Interviewer: The target is an EF-hand domain-containing protein from Ruegeria arenilitoris.

Target sequence: MAFGKDGPLIKRSIKELLEKAGLEDDGLLDESEFIKILMHASAQRFGMAIELFFGATGIAKKYESQRLSIEHFAEGYYERMNCDDALNPFLSHDWRSIDTTIAMDRHIKESRQIRRRPRQS

Starting minibinder: SAPREAVRLLASPMGLSPADIERAIDDLARGGPDFDPRRAAPRFPVSEDVREPNPDVHRTVRRAYLFFAAQ

Predicted starting complex, target first:
Amino acid sequence: MAFGKDGPLIKRSIKELLEKAGLEDDGLLDESEFIKILMHASAQRFGMAIELFFGATGIAKKYESQRLSIEHFAEGYYERMNCDDALNPFLSHDWRSIDTTIAMDRHIKESRQIRRRPRQS
Amino acid sequence: SAPREAVRLLASPMGLSPADIERAIDDLARGGPDFDPRRAAPRFPVSEDVREPNPDVHRTVRRAYLFFAAQ
């Protein structure tokens, strides 16, 4: 299945990037539940999972942390998606019920609108 | 270097050929850390055919390069 294939790939890719960034994860990436949350938050887009990772590393650096935590992912997701806490998959115990495709589609549409001129006339 | 290694790490899972990876790296390296992204049309060979089904690939590769270049 594509989901099962993408999980191990995301895990391997992020572990390599984490090492290159000089950060530790305290076992976070070895938790299959976390990888599932990350895939769900990215709406199953590999590139978006990587971008959420870079967002989380930026939060970790803001707090001068050498350890990447799920809270860093939560804050990075909020900054990117501008969502309520209840709709943040990194904060909710019921993250599976959150429809992250809505926030993702809005984010992509807004990114394209920023590259195009605002409404004129 | 870490920027080049990061791009190579990510490009293969995202379906880029080795030639496309090296072209992307060379293009990004010419832009440098002070590169103004507002003038950037994608410099990758962008195809709307089946060889590039995910348009976000180029954005992700660029972000990875710039992240490590800024370190």

Designer: All structures and binding outcomes here come from a prediction model, not from measurements.

Interviewer: What does the first trial, F67L in the binder's helix 5, do?

Designer: It ranks lower than the starting design, our parent. Phe67 rests against the target's Ala21, Phe54 and Thr57, whereas the leucine variant cannot be placed reliably. That patch may need a flat ring of about this size.

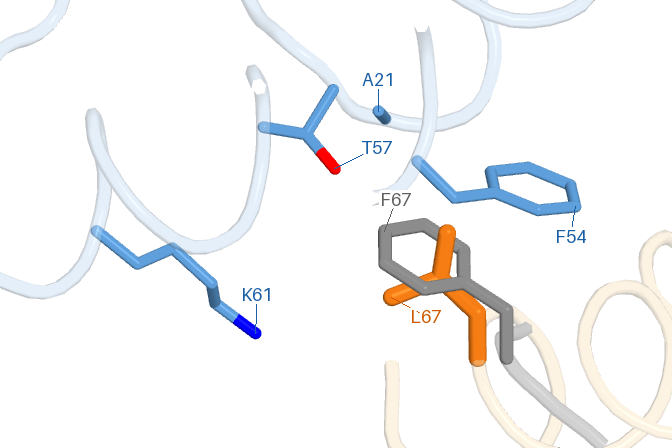
F67L, with the old side chain in gray, the new in orange, and target residues Ala21, Phe54, Thr57 and Lys61 in blue. Dashes in these pictures mark polar contacts in a single prediction; only those that persist from model to model count as bonds in the text.

Interviewer: And A6F, in helix 1?

Designer: That is predicted to diminish binding. Ala6 just grazes the target's Leu17 and Lys20, and with phenylalanine no convincing complex emerges. There is probably little room for a ring.

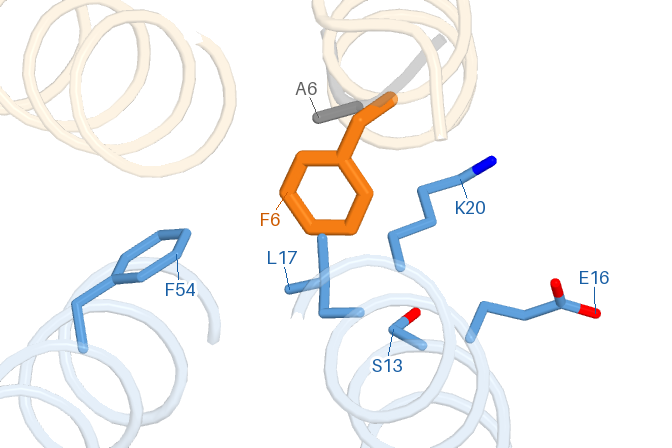
A6F, with target residues including Leu17 and Lys20.

Interviewer: What about T60R in helix 5, with Q71L at the binder's end?

Designer: The pair ranks lower. Thr60 sits against target Gly47 and Ile50 and hydrogen-bonds to Glu51, while Gln71 only brushes target Lys20, Ala21 and Lys61. The variant's placement is uncertain. Arginine may be too long for threonine's niche, but either mutation could be responsible.

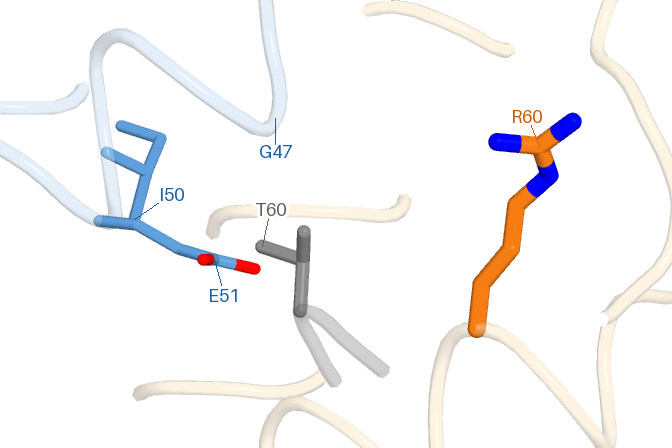
T60R beside target Gly47, Ile50 and Glu51.

Interviewer: How does M14I, in the loop after helix 1, fare with F67S?

Designer: It ranks lower than the parent. Met14 lies against target Phe46, and Phe67 covers the patch around target Phe54. After both mutations, no dependable binding arrangement appears. Losing the ring to a small, polar serine is a plausible cause, though isoleucine may contribute.

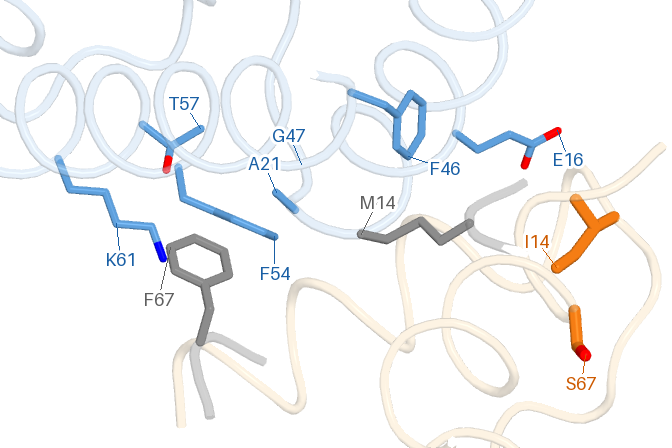
F67S and M14I, with target residues including Ala21, Phe46, Phe54 and Thr57.

Interviewer: What happens with A24L in helix 2 and P53S in helix 4?

Designer: This design ranks far higher and becomes the parent. Neither original residue holds a steady contact with the target, nor does Leu24, but Ser53 forms a hydrogen bond between its backbone and that of target Phe46. Proline restricts the backbone and lacks an amide hydrogen, so replacing it may permit this pairing. The trial does not separate the two mutations, however.

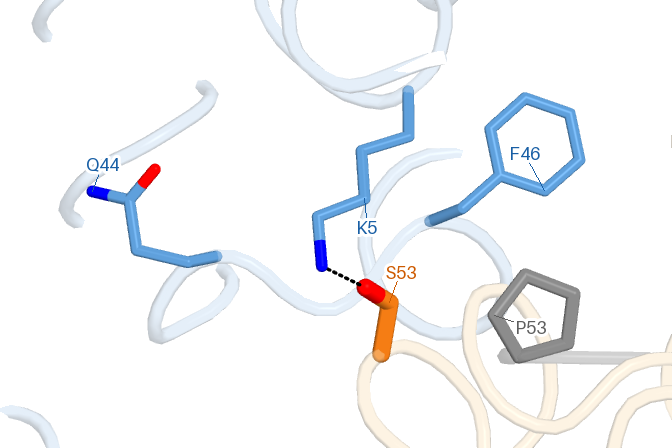
P53S near target Lys5, Gln44 and Phe46.

Interviewer: On that parent, what about L9V in helix 1 plus F67L?

Designer: Together they are predicted to diminish binding sharply. The binder's Leu9 spans target Ser13, Glu16 and Leu17, while the shorter valine reaches only Ser13. Phe67 was seated on target Phe54 and Thr57, while Leu67 merely skims Ala21 and Phe54. The binder also loses Glu5's salt bridge to target Lys20 and some Phe68 packing. New contacts, including a salt bridge from binder Glu48 to target Arg112, apparently cannot compensate.

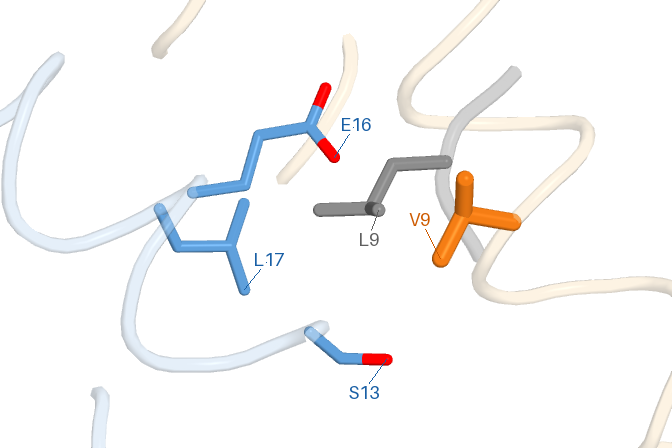
L9V with target Ser13, Glu16 and Leu17.

Interviewer: And R63S, in helix 5?

Designer: It ranks much lower. Arg63 forms a salt bridge with target Glu51 and leans on target Phe54, and serine hardly reaches either. Those interactions seem to outweigh any repulsion between Arg63 and the target's nearby Arg80.

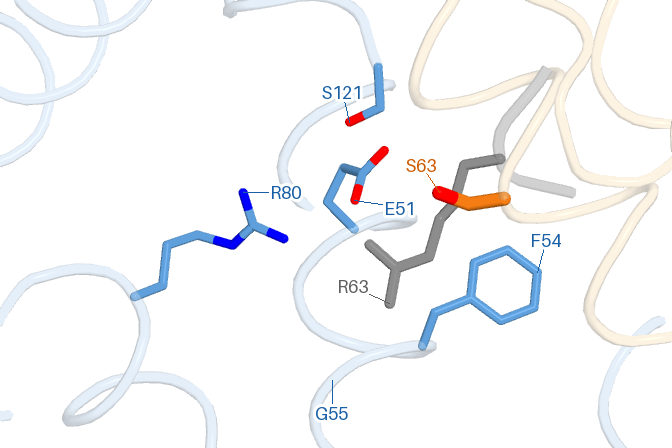
R63S, with target residues including Glu51, Phe54 and Arg80.

Interviewer: Suppose L9K is combined with the loop mutation P33E?

Designer: That is predicted to diminish binding greatly. The parent's Leu9 packs against target Ser13, Glu16 and Leu17, while Pro33 has no lasting contact. The variant has no reliable placement. A charge may fit poorly beside target Leu17, although lysine's effect is not isolated.

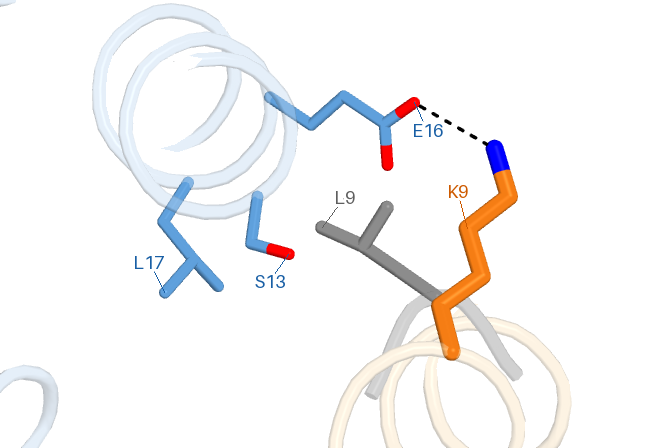
L9K alongside target Ser13, Glu16 and Leu17.

Interviewer: What does A6D do?

Designer: The design ranks far lower. Alanine's light touch on target Leu17 and Lys20 gives way to an uncertain complex. Aspartate could in principle pair with that lysine, but this result and A6F suggest that the position suits something small and uncharged.

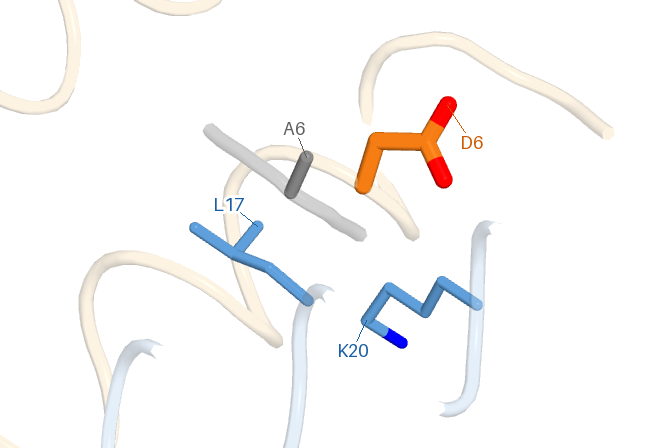
A6D beside target Leu17 and Lys20.

Interviewer: How about R38E, in helix 3?

Designer: It is predicted to boost binding strongly and is carried forward. Neither side chain contacts the target steadily in this comparison, though binder Thr60 gains packing against target Glu51, and binder Phe67 against target Ala21. Reversing the charge might suit the target's arginine-rich tail, but that is an inference.

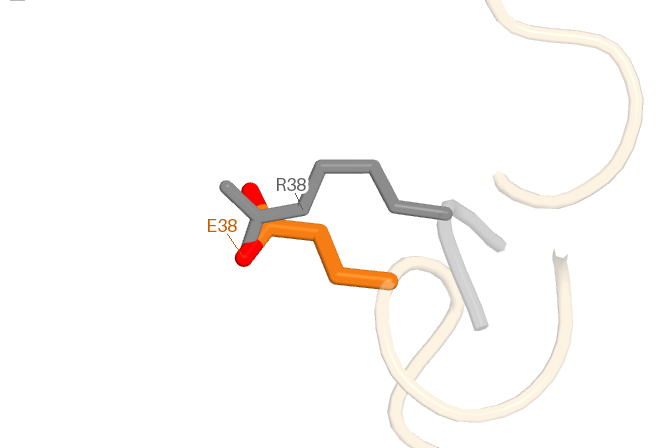
R38E, with no target residue close enough to draw.

Interviewer: And A6Y with N54Q, in the loop after helix 4?

Designer: That combination ranks far lower, and its binding arrangement is unresolved. In the parent, Asn54 hydrogen-bonds to the backbone of target Gly47, and Ala6 lies near target Leu17 and Lys20. Tyrosine could crowd that space, and glutamine's extra carbon could misalign the bond.

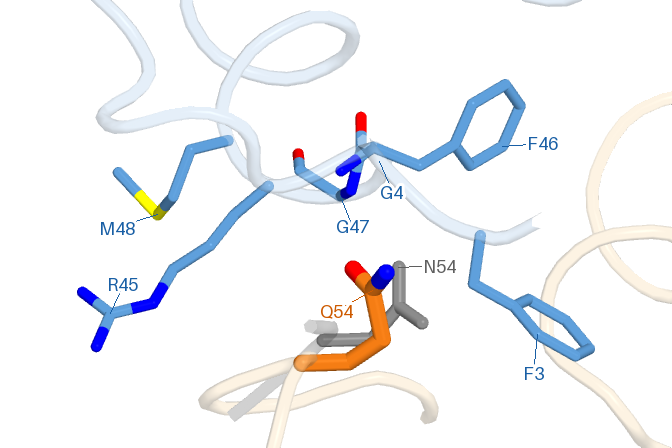
N54Q, with target residues including Arg45, Phe46, Gly47 and Met48.

Interviewer: What comes of L10F in helix 1 together with F67M?

Designer: They are predicted to diminish binding substantially. Leu10 nestles among target Leu17, Phe46 and Ile50, and phenylalanine trades Leu17 for target Phe54. Met67 keeps target Phe54 but gives up Ala21 and Thr57, while binder Thr60 comes off target Ile50. Both replacements are hydrophobic, so shape seems to matter too.

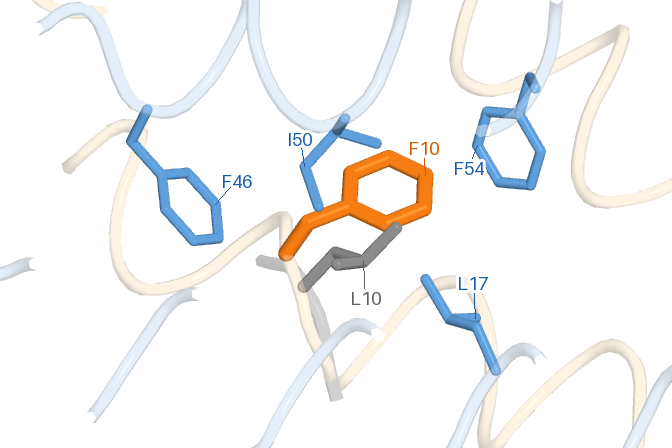
L10F among target Leu17, Phe46, Ile50 and Phe54.

Interviewer: What about A11G, also in helix 1?

Designer: It ranks higher, making it the new parent. Neither alanine nor glycine touches the target consistently, so the contacts do not explain the gain.

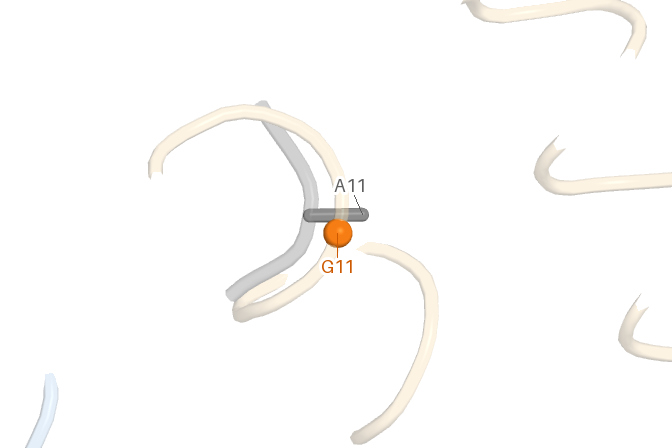
A11G, with no target residue near enough to show.

Interviewer: And P55Q, in the loop before helix 5?

Designer: This one ranks lower. Pro55 rests on target Met48 and Ile108, whereas glutamine only grazes target Arg116. Binder Ser53 loses the backbone bonds it has in this parent to target Phe46 and Gly47, and binder Glu52 shifts to those residues from target Arg45. Proline's rigidity may hold this stretch in register.

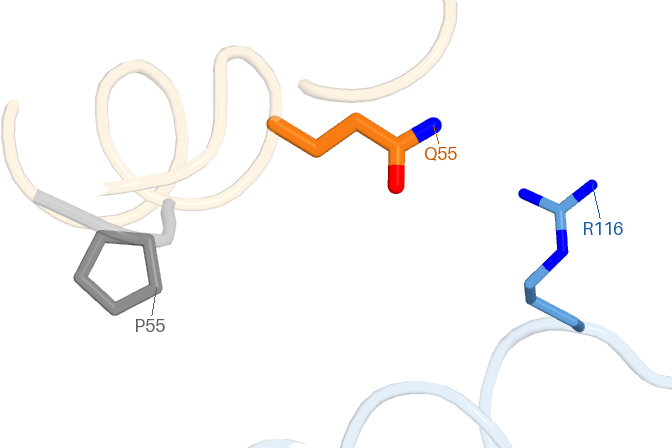
P55Q with target Arg116.

Interviewer: How does F67W fare?

Designer: It ranks much lower. Tryptophan retains the contacts with target Ala21, Phe54 and Thr57 and adds target Leu17 and Phe53, but binder Ser53 loses its backbone bonds. The larger ring may shift the binder, gaining local packing at a cost elsewhere.

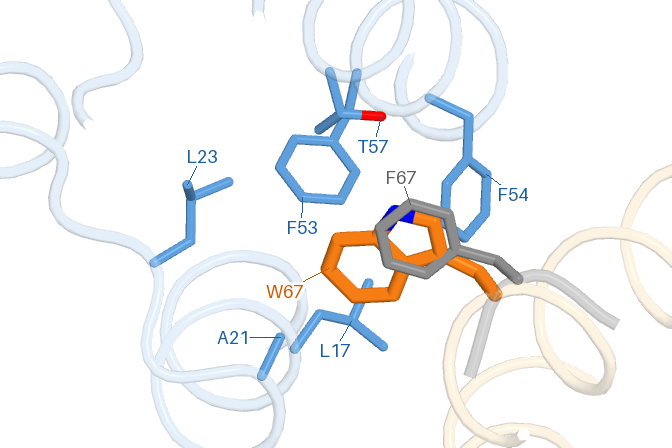
F67W, with target residues including Leu17, Ala21, Phe53, Phe54 and Thr57.

Interviewer: What does M14L do?

Designer: It is predicted to diminish binding. Leucine meets target Phe46 as methionine does, yet binder Ser53's backbone bonds disappear, along with binder Thr60's packing against target Glu51. Unbranched, flexible methionine may accommodate the neighboring contacts more easily.

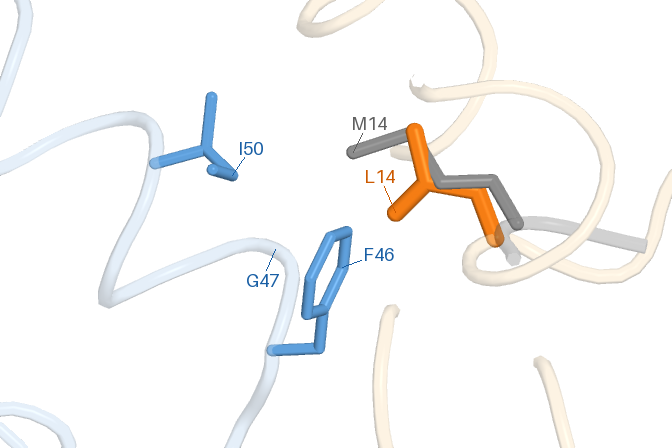
M14L near target Phe46, Gly47 and Ile50.

Interviewer: And the loop mutations P13Q and N54L?

Designer: The pair ranks far lower. Gln13 preserves proline's contacts with the target's Leu9 and Phe46, but leucine's side chain cannot make Asn54's hydrogen bond to target Gly47. The backbone bonds of binder Glu52 and Ser53 also vanish, while binder Asp56 gains a salt bridge to target Arg112. This points toward N54L without clearing P13Q.

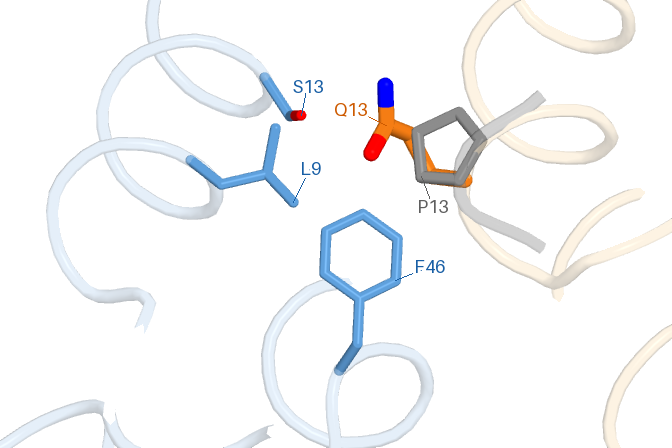
P13Q with target Leu9, Ser13 and Phe46.

Interviewer: Which design is best overall?

Designer: The one carrying A11G, A24L, R38E and P53S, which ranks far higher than the start and has a confidently predicted interface.

Its sequence: SAPREAVRLLGSPMGLSPADIERLIDDLARGGPDFDPERAAPRFPVSEDVRESNPDVHRTVRRAYLFFAAQ

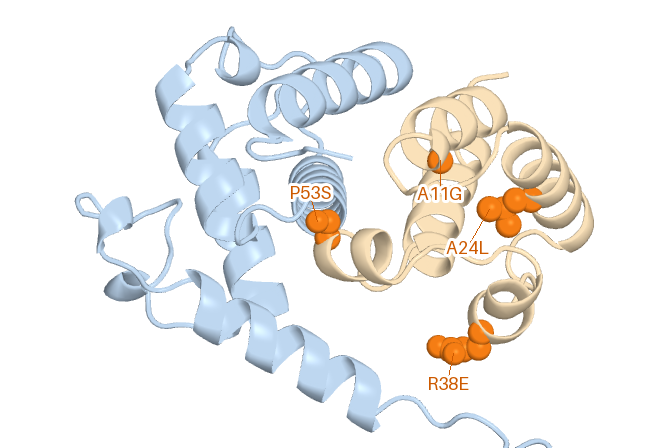
The final complex, with the target pale blue, the binder pale orange, and side chains that differ from the start as orange spheres.

Interviewer: So what does this target want from a binder?

Designer: The predictions favor closely fitted hydrophobic side chains over the target's Leu17, Ala21, Phe46, Ile50 and Phe54. The binder supplies Leu9 and Leu10 from helix 1, Pro13 and Met14 from the following loop, and Ala64, Phe67 and Phe68 from helix 5. At position 67, both smaller and larger replacements rank lower.

They also favor hydrogen bonds along target Arg45 to Gly47, made by the backbone of binder Glu52 and Ser53 and the short amide of Asn54, with Pro55 packed alongside. Target Glu51 takes a hydrogen bond from binder Thr60 and a salt bridge from binder Arg63. Acidic binder residues complete the final model, with Glu5 pairing with target Lys20, and Glu38 and Asp56 with target Arg115.

The predictions argue against bulk or charge at binder position 6, shortening Arg63, and hydrophobic swaps that keep local contact but disturb the backbone pairing.